User: My target is the Lj965 prophage protein from the Terrabacteria group, possibly just one domain of it.

Target: MLTQTEADALIAMRKHFRSSHNISLLPGVDETYELIGTDHREGFFLDLWRGTIRLSKYKLQTRGRMIIVLVRLDINGAPHTNPDGQKLDGTHIHIYREGFEDKWAFPVDPAVFRNIDNVGTTFEDFCLFCHIEEIPPYQEVLL

Starting minibinder, 87 residues: MSELEELEEKFLELINSNPEFKEFLRQQGVDPDSPEAIVRFIKSKAKKKGQEPANMLMKFLFMFDDYDENYDITREDLLEILKSVKN

What is the site like?

Model: It spans several strands and their neighbouring loops, mixing hydrophobic, polar and charged side chains. The binder faces it with helices 4 and 5 and the loop between them. Every structure and outcome here is a prediction, and none rests on a binding measurement. Each design is compared with the parent sequence, meaning the best one so far.

User: What does E76K do in helix 5?

Model: Predicted binding is about the same, so the parent sequence stays. Binder Glu76 rests against target Met1 and hydrogen-bonds to its backbone, but lies near the target's negative Glu101. Lysine removes that repulsion while only grazing Met1, so gain and loss may cancel.

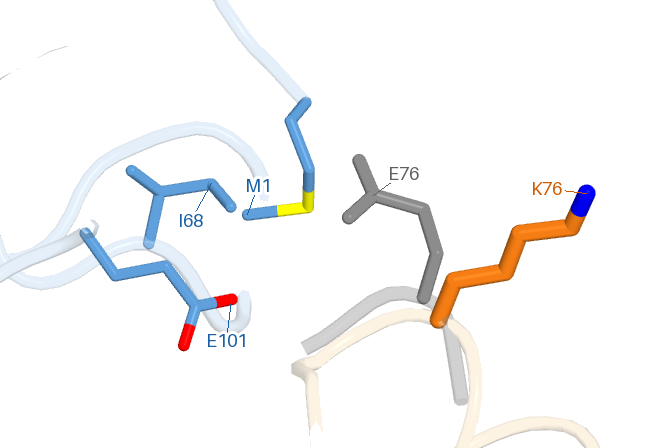
E76K near target Met1, Ile68 and Glu101, with the old side chain gray, the new one orange and target residues blue. Each close-up shows one of several predicted models, with close polar atoms joined by dashes; a bond that most other predictions lack is treated as absent in the text.

User: And F64E in helix 4?

Model: It is expected to hurt badly. Binder Phe64 only brushes target Lys59, yet the glutamate design has no reliable docking position. Target contacts don't explain this; perhaps the ring supports the binder's own fold.

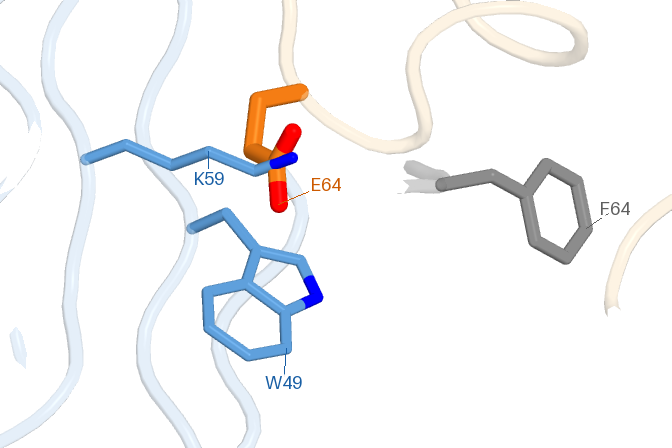
F64E overlaid on the parent's pose, beside target Trp49 and Lys59.

User: What about N55V, in the same helix?

Model: This design is predicted to bind worse. Valine still lies against target Phe45 and Met66, but cannot make asparagine's hydrogen bond to target Arg63, which probably accounts for the loss.

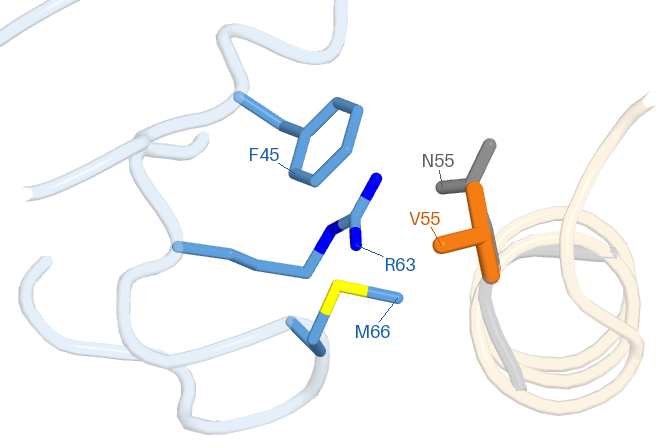
N55V with target Phe45, Arg63 and Met66.

User: How does F62K fare, further along that helix?

Model: It is predicted to bind far worse. Binder Phe62 nestles among target Asp47, Leu48, Trp49, Lys59, Leu60, Gln61 and Arg72, with a backbone hydrogen bond to that Lys59. With lysine, no convincing complex emerges, plausibly because a flexible, charged chain fills this pocket poorly.

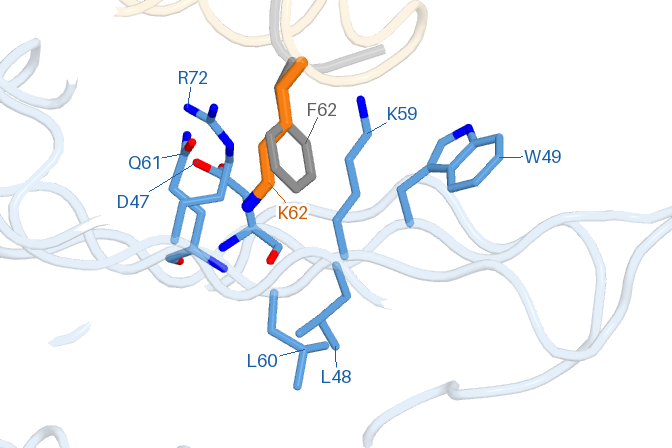
F62K overlaid on the parent's pose, among target residues including Trp49, Gln61 and Arg72.

User: And M58R, one turn earlier?

Model: That replacement is expected to hurt greatly. Binder Met58 sits against target Arg63 and Ile67, whereas the arginine design cannot be placed reliably. A long, positive side chain may both crowd the spot and repel Arg63.

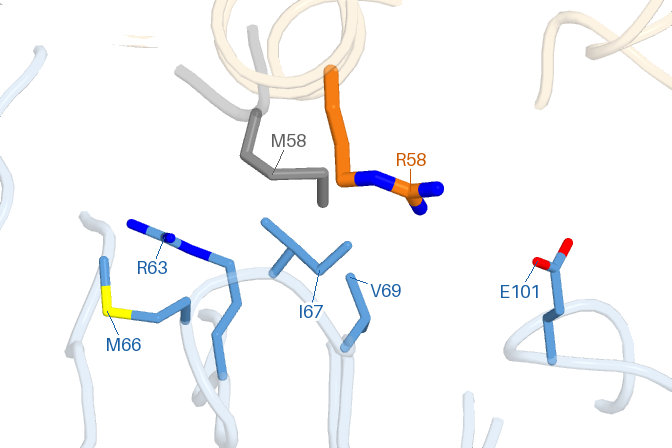
M58R near target Arg63, Ile67 and Val69.

User: What happens with Y67F/T74P in the connecting loop?

Model: The pair is predicted to bind worse. Neither ring at binder position 67 makes a lasting target contact, and proline, like threonine, just skims target Glu101. Binder Met63 gains a backbone hydrogen bond to target Lys59, while binder Asn55 loses its packing against target Phe45. The loop may shift, but neither replacement can be singled out.

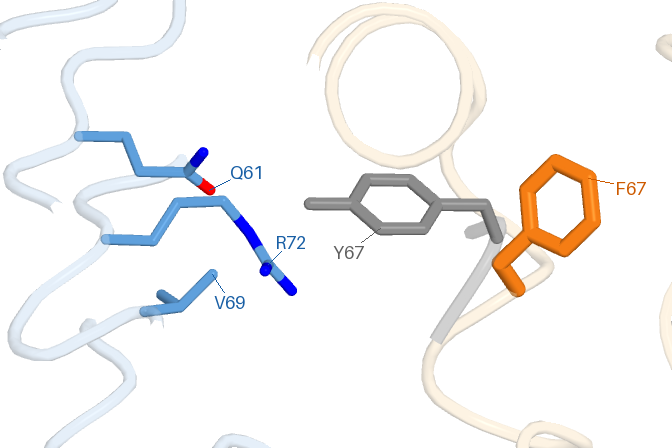
Y67F with target Gln61, Val69 and Arg72.

User: What about D68I in that loop?

Model: It is expected to make little difference and is not kept. Binder Asp68 forms a salt bridge with target Arg72 but sits near the like-charged target Asp102. Isoleucine gives up both, possibly an even trade. Elsewhere, binder Met63 and Asp65 gain contacts with target Lys59, though Asp65 also approaches the target's negative Asp74.

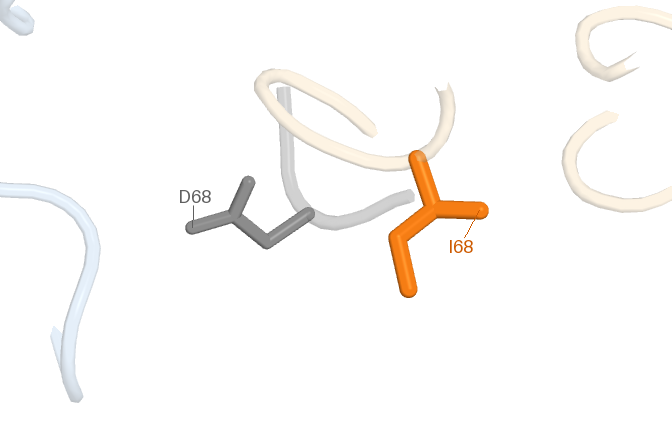
D68I with the old binder overlaid on the new pose and no target residue near enough to draw.

User: And M58Y/K59S in helix 4?

Model: Together they are expected to hurt severely. In the parent sequence, Met58 touches target Arg63 and Ile67, and binder Lys59 touches target Thr32. The new design finds no dependable placement. Tyrosine may be too bulky or serine too short; their effects are not separated.

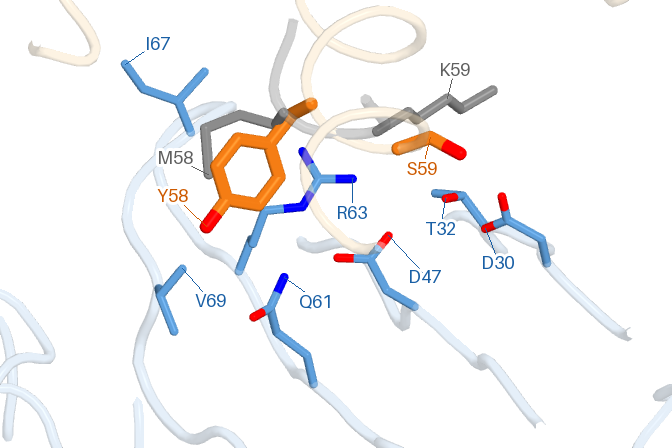
M58Y/K59S near target Thr32, Arg63 and Ile67.

User: How about N55H/D65W, in helix 4 and the loop?

Model: This one is predicted to bind much worse. Histidine keeps contact with target Phe45 but loses Met66 and the Arg63 hydrogen bond. Tryptophan forfeits binder Asp65's salt bridge to target Lys57 and hardly reaches target Lys59. New contacts, from binder Ala54 to target Met66 and binder Asp68 to target His80 and His94, apparently cannot compensate.

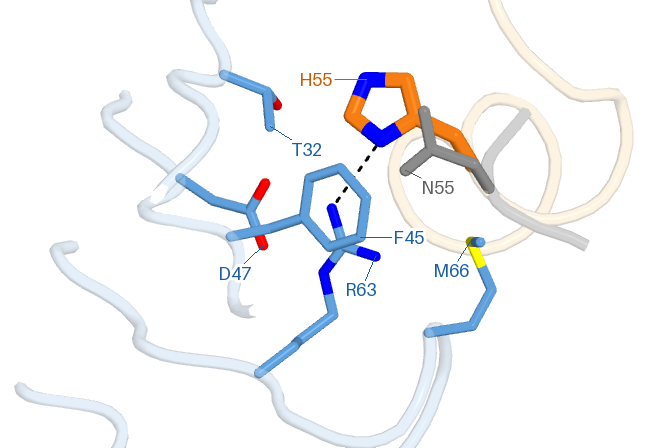
N55H with target Phe45, Arg63 and Met66.

User: What does R75N do in helix 5?

Model: It is expected to hurt a great deal. Binder Arg75 lies along target Ile67 and Ile68, makes hydrogen bonds involving backbone atoms with Ile67 and Glu101, and forms salt bridges with target Glu101 and Asp102. Asparagine leaves the docking uncertain, perhaps because it is too short to span this surface.

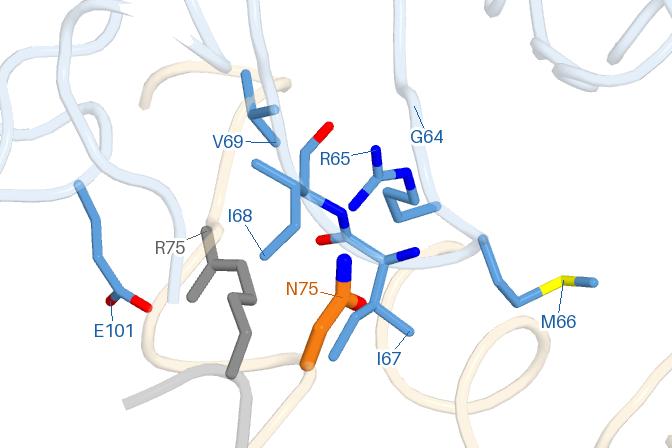
R75N overlaid on the parent's pose, near target Ile67, Ile68 and Glu101.

User: And E76L/L79F, also in helix 5?

Model: The design is predicted to bind far worse. Leucine at 76 loses the hydrogen bond and packing with target Met1 and only grazes target Glu101. Phenylalanine at 79 meets target Ile67, as leucine does. Since E76K loosens the Met1 contact harmlessly, the larger ring is a suspect, though it is not tested alone.

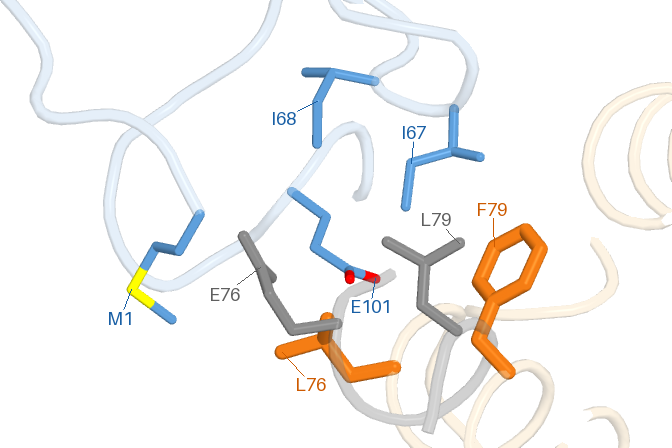
E76L/L79F with target Met1, Ile67, Ile68 and Glu101.

User: What about E69Q/R75H, in the loop and helix 5?

Model: Predicted binding is essentially unchanged, and the parent sequence stays. Histidine loses arginine's salt bridges but keeps its hydrogen bonds and its packing against target Ile67 and Ile68. Binder Gln69 turns a glancing contact with target His80 into packing and a hydrogen bond, and binder Tyr67 bonds to target Asp102. Either the bridges matter little or these gains offset them.

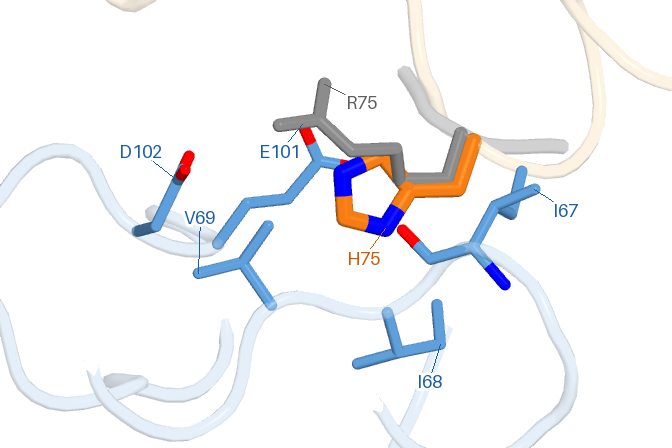
R75H near target Ile67, Ile68, Glu101 and Asp102.

User: How does M58A/Y67D fare, in helix 4 and the loop?

Model: It is predicted to bind better and becomes the parent sequence. Alanine preserves methionine's contacts with target Arg63 and Ile67. Unlike tyrosine, binder Asp67 engages the target, forming a salt bridge with Arg72, touching His80 and hydrogen-bonding to His92 and His94. This may outweigh its nearness to target Asp74 and binder Arg75's lost bridge to target Asp102, though alanine could also contribute.

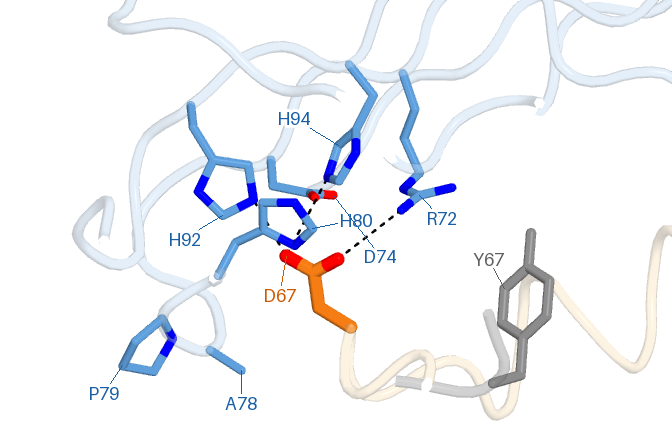
Y67D with the old binder overlaid on the new pose, near target Arg72, His80, His92 and His94.

User: And K59R in helix 4?

Model: This replacement is expected to help, and it joins M58A/Y67D in the parent sequence. Arginine keeps lysine's packing against target Thr32 and adds a hydrogen bond to it. Its longer reach and extra hydrogen-bond donors probably suit that polar residue.

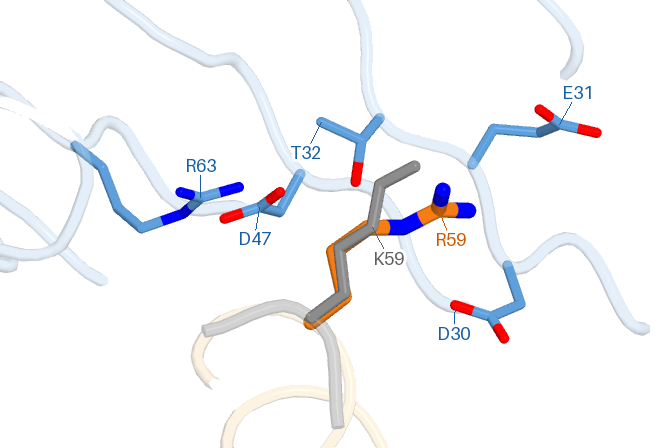
K59R near target Asp30, Glu31 and Thr32.

User: What about F62M/I73N, in helix 4 and the loop?

Model: The pair is predicted to bind much worse, with no trustworthy bound arrangement. Binder Ile73 only skims target Glu101, whereas Phe62 fills the pocket by target Trp49. Losing the ring is the likelier cause, given F62K, but I73N may share the blame.

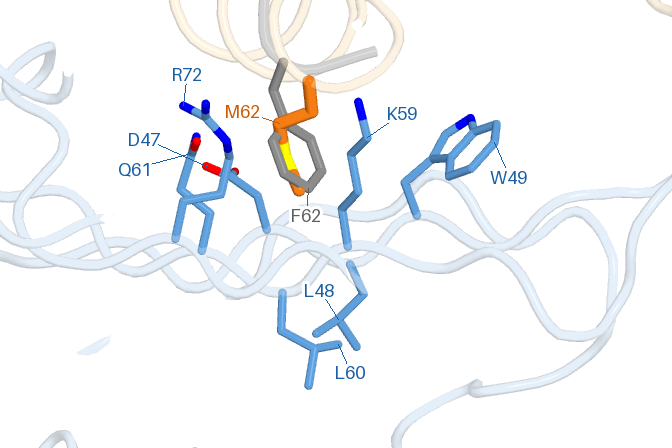
F62M among target residues including Trp49, Gln61 and Arg72.

User: What does R75N do in this parent sequence?

Model: Again it is expected to hurt badly, leaving no credible docking position. Here binder Arg75 has no salt bridges, but retains its hydrogen bonds and packing along target Ile67, Ile68 and Glu101. Together with the histidine design, this suggests that reach and packing matter more than charge.

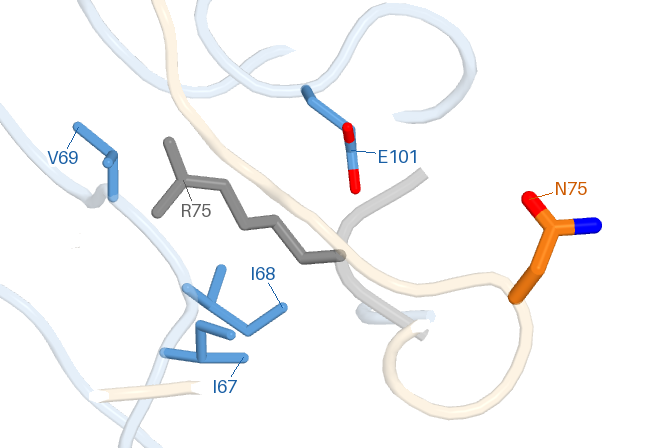
R75N overlaid on the parent's pose, with target Ile67, Ile68, Val69 and Glu101.

User: Which design is best overall?

Model: The one carrying M58A/K59R/Y67D. It is predicted to bind far better than the start, with a confidently modelled interface.

Final sequence: MSELEELEEKFLELINSNPEFKEFLRQQGVDPDSPEAIVRFIKSKAKKKGQEPANMLARFLFMFDDDDENYDITREDLLEILKSVKN

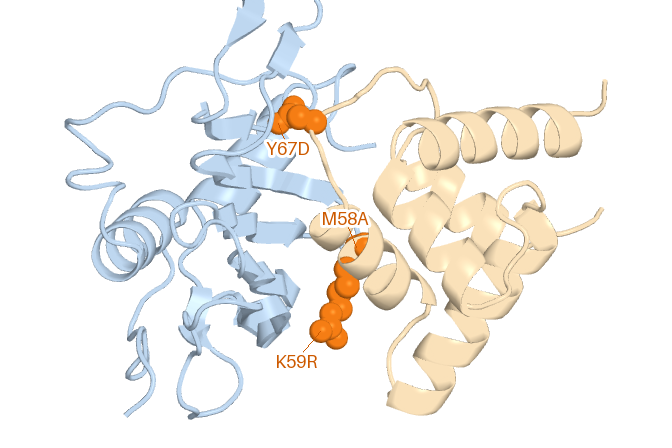
The final complex, with the target pale blue, the binder pale orange and the M58A/K59R/Y67D side chains as orange spheres.

User: So what does this target want from a binder?

Model: On helix 4, the predictions favor aromatic Phe62 in the pocket by target Trp49, Asn55 hydrogen-bonding to target Arg63, and Arg59 reaching target Thr32. A small alanine suffices at 58.

In the loop, they favor a short, acidic Asp67, which in the final model hydrogen-bonds to target His80, His92 and His94, while binder Asp65 and Glu69 pair with target Arg72. On helix 5, they favor Leu79 against target Ile67, and a residue at 75 large enough to pack there and bond to the backbone, such as arginine or possibly histidine.

They argue against lysine at binder position 62, glutamate at 64, valine at 55, arginine at 58 and asparagine at 75. Aromatic rings at 58 and 79 also look risky, though that evidence comes only from paired replacements.